User: The target is a YgjP-like metallopeptidase domain-containing protein from Katanobacteria.

Target sequence: MLSRNDKPNREYARRIIENAVEALAGVHGLSYNRIAVRNQKTRLGSCSSKKNLNFNWQIVKFPEEHMKYVIKHELAHLVHQNHSKHFWDYVMMLDPDFKIHRRWIKENYRKFIK

Starting nanobody, numbered sequentially rather than by an antibody scheme: QVQLVESGGGLVQPGGSLRLSCAASRSASGFEMMGWYRQAPGKERESVASHFSGGRIFYADSVKGRFTISRDNAKNTVYLQMNSLKPEDTAVYYCTTKMEGQPRVSWGQGTQVTVSS

Folding the sequences together gives this model.
Amino acid sequence: MLSRNDKPNREYARRIIENAVEALAGVHGLSYNRIAVRNQKTRLGSCSSKKNLNFNWQIVKFPEEHMKYVIKHELAHLVHQNHSKHFWDYVMMLDPDFKIHRRWIKENYRKFIK
Amino acid sequence: QVQLVESGGGLVQPGGSLRLSCAASRSASGFEMMGWYRQAPGKERESVASHFSGGRIFYADSVKGRFTISRDNAKNTVYLQMNSLKPEDTAVYYCTTKMEGQPRVSWGQGTQVTVSS
């Protein structure tokens, strides 16, 4: 019962994140290998050198614009692996308000991620 | 906040050309980025072309070789020359500017571009 209710919530979150990744990657002509949606506390998202994308399922609890920033940040790693100036220019191109979203996450993340 | 006014949109046949203009209400000399974005109905807003303060210019893969971003600093105006237009280019086109020291990017109201036979 409670496990069943939790299962639909995580399934729903996974679908939201996968759909957003597909839409944003498609619009920007980006290719990735796999998406994994996990219950991890260490990072909100990651992108491996093999183009595997990982996301904490709880990012769907954020207001949509902040969730999309997390996704766009990892999508930018498909093009720039390091946090260089080129990476941040690319992030700004994907999400011109990214500095606001990044600040919001730093200030509010603990309210949403357990 | 900088006000941005787009113009130059319209209806054009496939293969045609349009030149979009975006006039800024004040000097863009302190910008981090000036750019053009577009949004088709039901789709996410996407970057089309961006000009960064360091001189880097980005074009979306879908428009490379067909679109050119340029500036006229004397008029505080940025342009998007769009050649070889395709039906897939149909969207509302938005000018945007990110000024140094400003927390938010400025957006224009948008100008409709429709490519249809």
């Amino acid at each position: 019962m409670l496990s069943r209710n939790d299962k639909p919530n995580r399934e729903y979150a996974r679908r939201i994140i996968e759909n957003a990744v597909e839409a944003l990657a498609g619009v920007h002509g980006l290719s990735y290998n796999r998406i994994a949606v996990r219950n991890q506390k260490t990072r909100l998202g990651s992108c491996s050198s093999k183009k595997n994308l990982n996301f904490n399922w709880q990012i769907v609890k954020f207001p949509e614009e902040h969730m999309k920033y997390v996704i766009k940040h990892e999508l930018a790693h498909l093009v720039h692996q390091n946090h260089s100036k080129h990476f941040w220019d690319y992030v700004m191109m994907l999400d011109p308000d990214f500095k606001i979203h990044r600040r919001w996450i730093k200030e509010n993340y603990r309210k949403f991620i357990k | 906040q900088v006000q941005l006014v787009e113009s130059g949109g319209g209806l054009v046949q496939p293969g045609g050309s349009l030149r979009l203009s975006c006039a800024a209400s004040r000097s863009a000399s302190g910008f981090e980025m000036m750019g053009w974005y577009r949004q088709a109905p039901g789709k996410e807003r996407e970057s089309v072309a961006s000009h960064f303060s360091g001189g880097r210019i980005f074009y979306a893969d879908s428009v490379k070789g067909r679109f050119t971003i340029s500036r006229d600093n004397a008029k505080n105006t940025v342009y998007l020359q769009m050649n070889s237009l395709k039906p897939e280019d149909t969207a509302v086109y938005y000018c945007t500017t990110k000024m140094e020291g400003q927390p938010r990017v400025s957006w224009g109201q948008g100008t409709q571009v429709t490519v249809s036979s």

Reply: Every structure and binding effect here is a computed estimate, presumably reasonable but not measured.

User: What does R56Y in the binder's CDR2 do?

Reply: It is predicted to be harmful. R56 lies against target H86, hydrogen-bonds to it and forms a salt bridge with target D89. With tyrosine the binder cannot be placed reliably, so blaming the lost charge is only a guess. The starting design remains the running best.

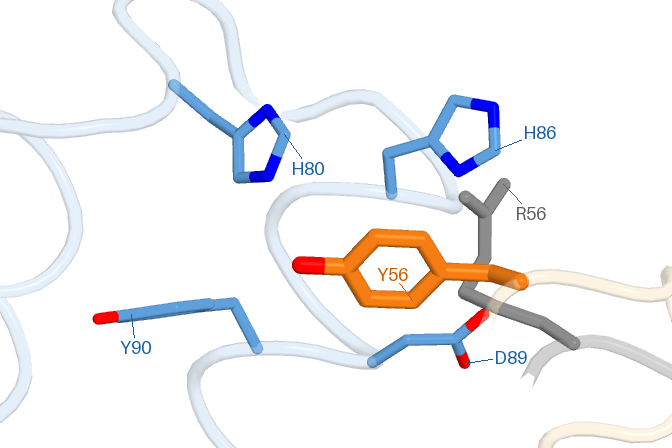
R56Y near target H80, H86, D89 and Y90, with the old side chain gray, the new one orange and target residues blue. The close-ups each come from a single predicted structure, whose polar contacts are dashed; the text follows the consensus of the predictions, so the two can differ.

User: What about F58I, also in CDR2?

Reply: This candidate outperforms the start in silico and becomes the running best. Isoleucine meets target Y90 and M93 just as phenylalanine does, while binder E44 loses touch with target L24. A smaller hydrophobic group may sit more comfortably against this helix, though the unchanged partners leave the reason open.

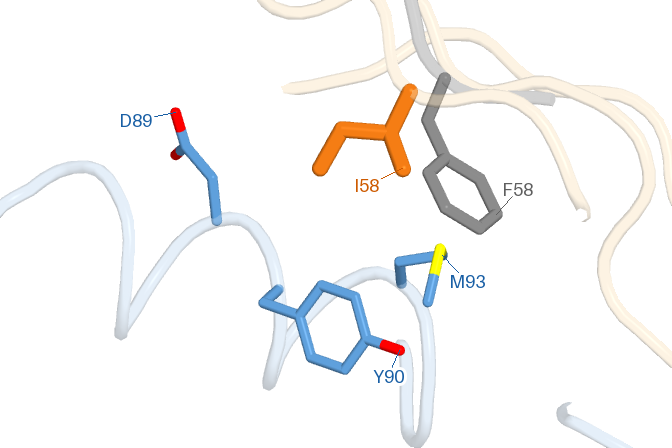
F58I beside target D89, Y90 and M93.

User: And F52T together with I58F?

Reply: The pair is predicted to be strongly deleterious and is dropped. In the running best, CDR2's F52 covers target D89 and M92, and I58 meets target Y90 and M93; the candidate has no dependable pose. I58F undoes the earlier gain and threonine probably covers less of the helix, but the effect of F52T is not isolated.

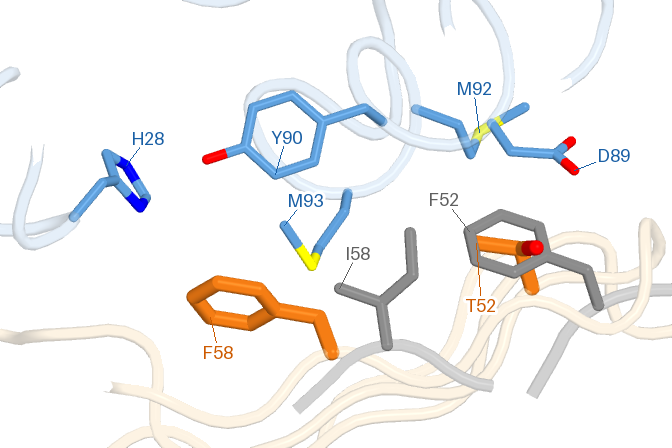
F52T and I58F with target H28, D89, Y90, M92 and M93.

User: How does R56Y fare with I58 in place?

Reply: Here it is expected to enhance affinity, and it joins the running best. In this background R56 touches and hydrogen-bonds to target H86 but lacks the salt bridge to target D89, so there may be less to lose. Y56 rests its ring against both and hydrogen-bonds to target H80, while binder R104 gains contact with target D97. A mutation's effect can evidently reverse when a neighbor changes.

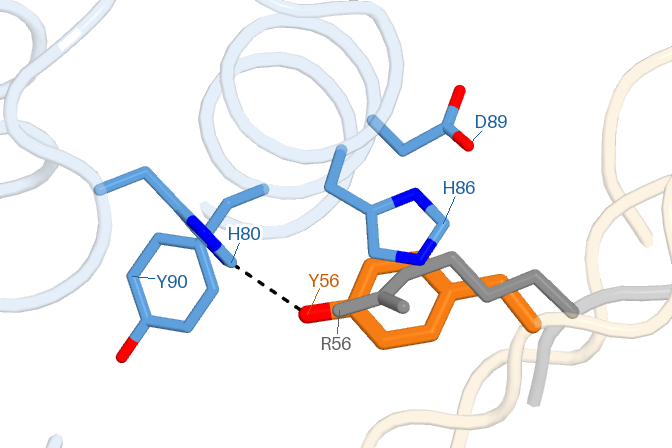
R56Y in the I58 background, near target H80, H86, D89 and Y90.

User: What happens with F52I and Y56W?

Reply: The candidate is far inferior by the score, so F52 and Y56 stay. Those rings cover target H86, D89 and M92 between them, and their replacements yield no trustworthy placement. Branched isoleucine or bulky tryptophan may fit poorly, but either or both could be responsible.

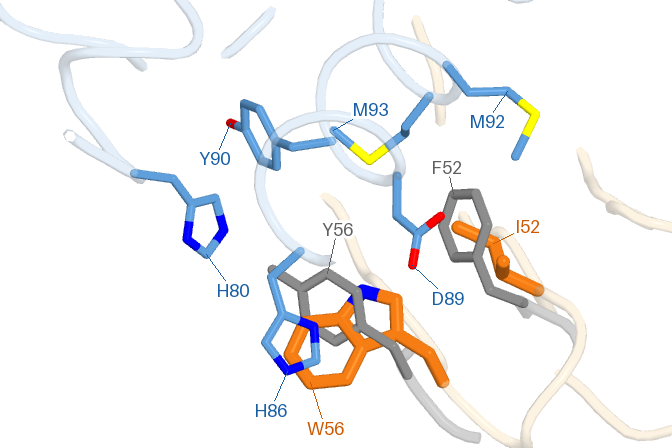
F52I and Y56W among target H80, H86, D89, Y90, M92 and M93.

User: What of K98V and V105S in CDR3?

Reply: Together they are predicted to be highly beneficial, and both enter the running best. Binder K98 touches target M92 but puts a positive charge near target K99. Valine removes that likely repulsion and contacts both M92 and P96 of the target. S105 keeps valine's contact with target P96 and its backbone hydrogen bond to target D97, adding a side-chain hydrogen bond to that aspartate. Binder M33 and T96 also close in on target P96, although binder R104 loses its contact and salt bridge with target D97. Both mutations make chemical sense, and neither can take sole credit.

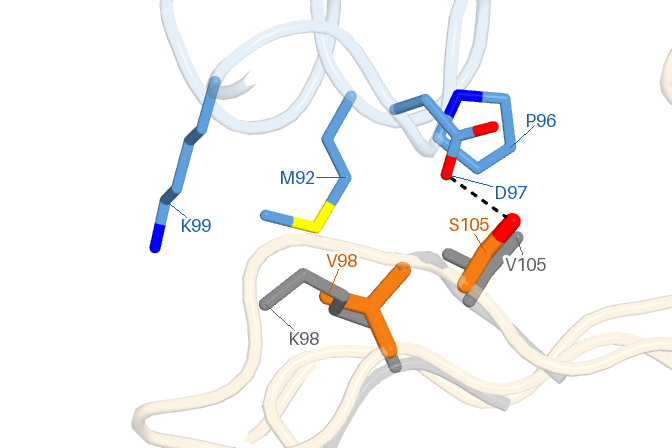
K98V and V105S with target M92, P96, D97 and K99.

User: What does S105Q do?

Reply: It is expected to reduce affinity sharply, and serine stays. Glutamine retains the contact with target P96 and the backbone bond to target D97, but loses the side-chain bond, perhaps because it is too long. Binder P103 also parts from target I100.

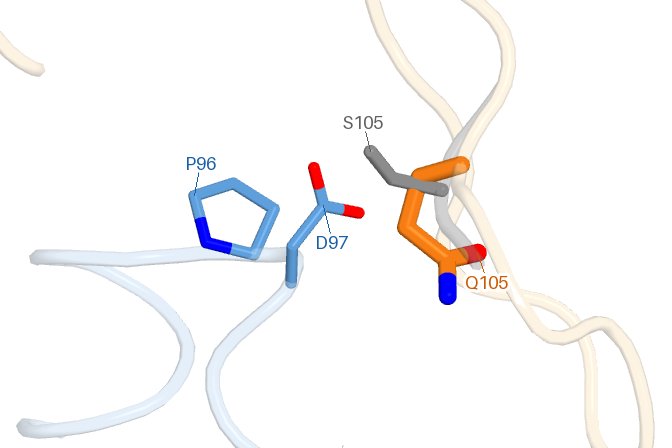
S105Q beside target P96 and D97.

User: And S105T?

Reply: Threonine underperforms serine in silico and is not kept. It preserves the contact with target P96 and the hydrogen bonding to target D97, but binder T96 no longer reaches that proline. The hydroxyl seems to suit the site, while the extra methyl may disturb the fit nearby.

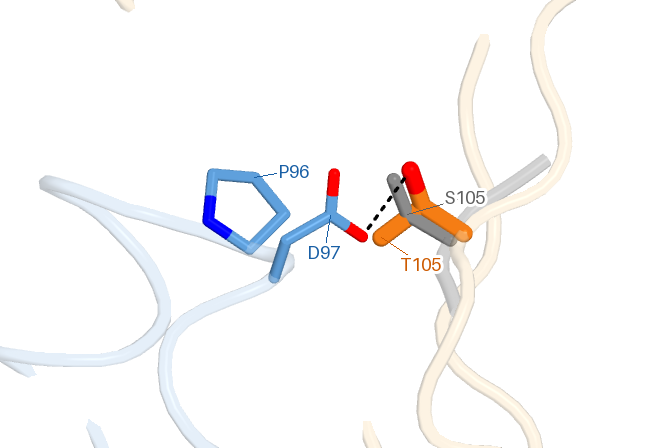
S105T beside target P96 and D97.

User: How about F52K in CDR2?

Reply: It is predicted to be neutral, so the running best keeps F52. Lysine's long chain lies along target D89 and M92 as the ring does, and its charge pairs with D89. Elsewhere, binder Y37 gains contact with target M93 and binder E44 with target A23 and L24, while binder V98 leaves target M92. The gains and losses may cancel.

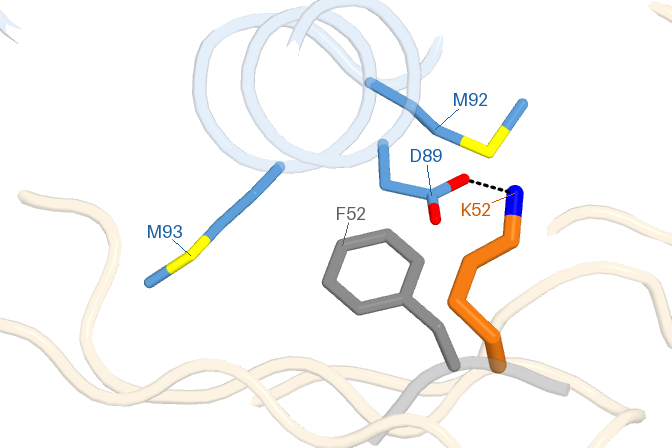
F52K with target D89, M92 and M93.

User: What does the binder's M99L do?

Reply: This mutation is predicted to be harmless but brings no gain, and is left out. Neither side chain at this CDR3 position holds a lasting contact with the target. Binder E44 picks up target V27, binder R104 regains its salt bridge to target D97, and binder Y37 loses target P96, with no evident net effect.

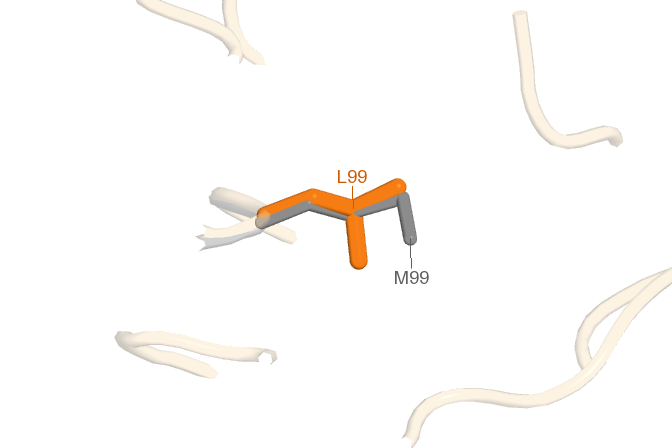
M99L, with no target residue close enough to draw.

User: And A28L in CDR1?

Reply: It is about level with the running best by the score and is not adopted. Neither alanine nor leucine steadily engages the target, so the added hydrophobic surface presumably goes unused. The salt bridge from binder R104 to target D97 returns, again without apparent benefit.

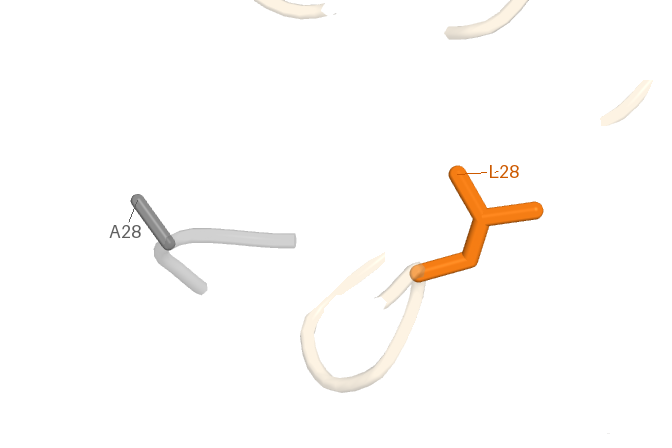
A28L, with the old binder laid onto the new pose and no target residue near enough to draw.

User: What if F52K comes with P103G?

Reply: Affinity is expected to stay about the same, and neither is carried forward. K52 again keeps the ring's partners and forms a salt bridge with target D89. In CDR3, proline's contact with target I100 gives way to a glycine that only grazes target D97 and I100. New framework contacts, from binder K43 to target V27 and binder E44 to target A23 and L24, may compensate.

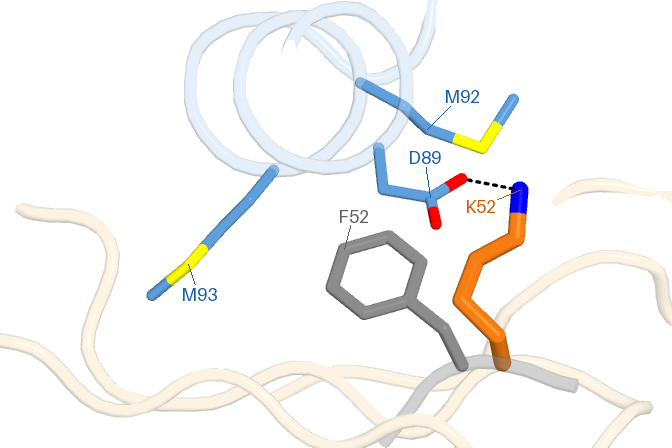
F52K in this paired candidate, near target D89, M92 and M93.

User: What about G30S in CDR1?

Reply: It is predicted to be neutral, leaving the running best unchanged. Neither glycine nor serine has a consistent partner on the target, and the other contacts are unaltered.

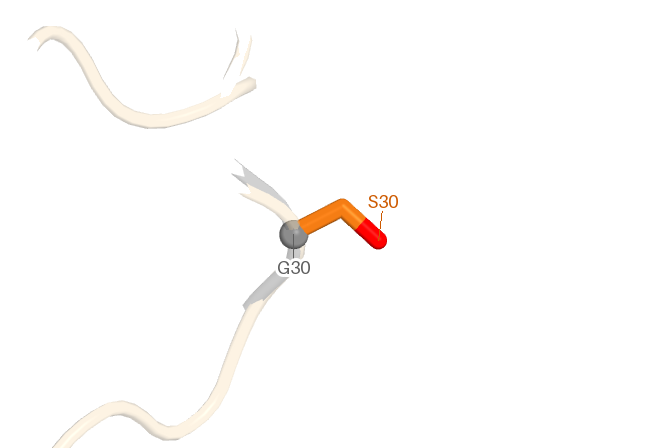
G30S, with no target residue within drawing range.

User: How does S105N fare?

Reply: Asparagine is predicted to be very harmful and is rejected. The contact with target P96 and the backbone bond to target D97 persist, and binder Y37 gains contact with target M93, but the side-chain bond to D97 disappears. Even this shorter amide seems unable to stand in for the hydroxyl.

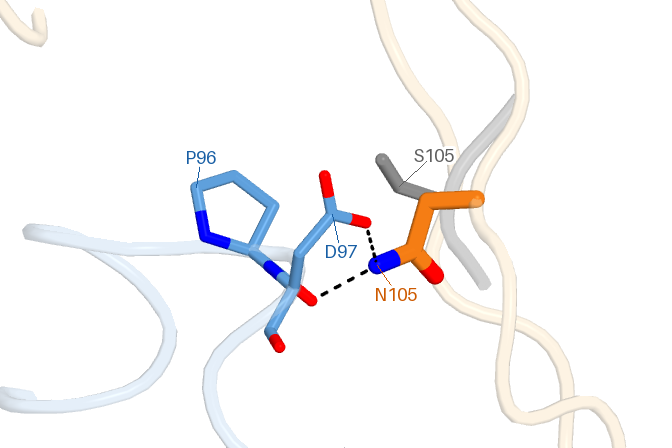
S105N beside target P96 and D97.

User: And S105I?

Reply: It underperforms by a wide margin in silico, so S105 stays. Serine nestles against target P96 and hydrogen-bonds to target D97, whereas the isoleucine candidate has no reliable pose to inspect. A bulkier side chain without a hydroxyl plausibly suits this acidic spot poorly.

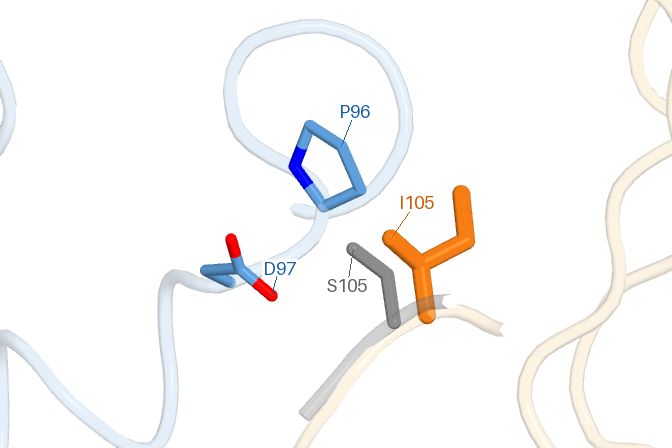
S105I beside target P96 and D97.

User: What do I58S and P103D do together?

Reply: The pair is inferior by the score and is not retained. Binder I58 leans on target Y90 and M93, while serine only brushes M93. Binder D103 keeps proline's contact with target I100, adds target K99 and forms a salt bridge with target R103. Lost hydrophobic contact may outweigh the new charge pair, but neither mutation is seen alone.

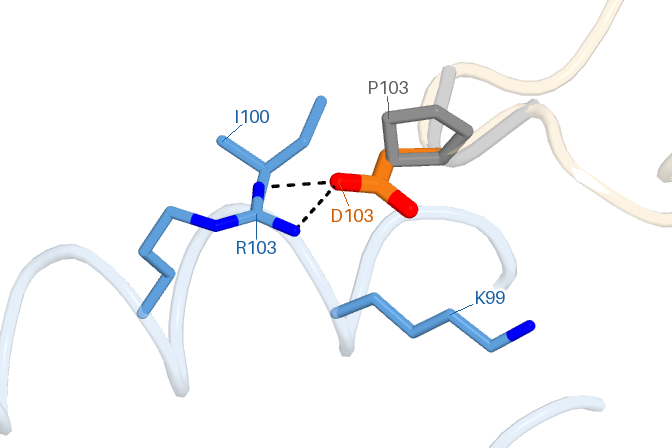
Binder P103D with target K99, I100 and R103.

User: Which design is best overall?

Reply: The one carrying R56Y, F58I, K98V and V105S, which far outperforms the start in silico and has a confidently predicted interface.

Final sequence: QVQLVESGGGLVQPGGSLRLSCAASRSASGFEMMGWYRQAPGKERESVASHFSGGYIIYADSVKGRFTISRDNAKNTVYLQMNSLKPEDTAVYYCTTVMEGQPRSSWGQGTQVTVSS

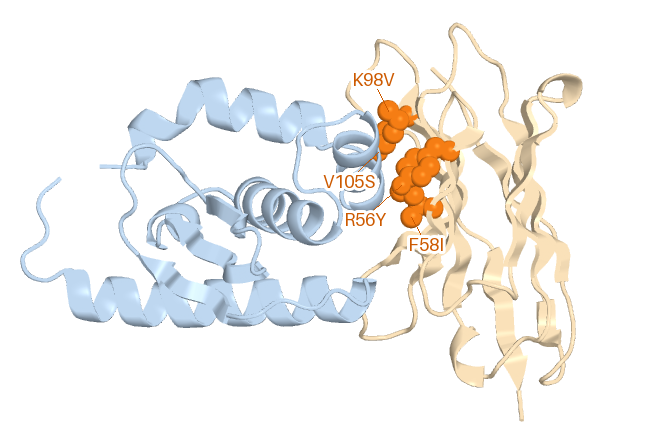
The whole final complex, with the target pale blue, the binder pale orange and the side chains that differ from the start as orange spheres.

User: What does this target want from a binder?

Reply: The predictions favor hydrophobic cover over target Y90, M92, M93 and P96, with well-placed polar groups alongside. In CDR2, that means isoleucine at 58 and, given that isoleucine, tyrosine at 56 against target H86 and D89. Binder position 52 accepts phenylalanine or lysine, both able to span target D89 and M92.

In CDR3, they favor uncharged valine at 98, away from the charge conflict with target K99, paired with serine at 105, whose small hydroxyl-bearing side chain bonds to target D97. Binder M33, Y37, T96 and W107 also surround target P96, and binder E32 and E44 pair with target K99 and K68 respectively, though no mutation tests their importance.

The predictions argue strongly against amides or isoleucine at binder position 105, and less strongly against threonine. They also disfavor the combinations that put threonine or isoleucine at 52, tryptophan at 56 or serine at 58. The mutations at binder positions 28, 30 and 99, which lack steady contacts, change little, and an extra salt bridge does not guarantee a predicted gain.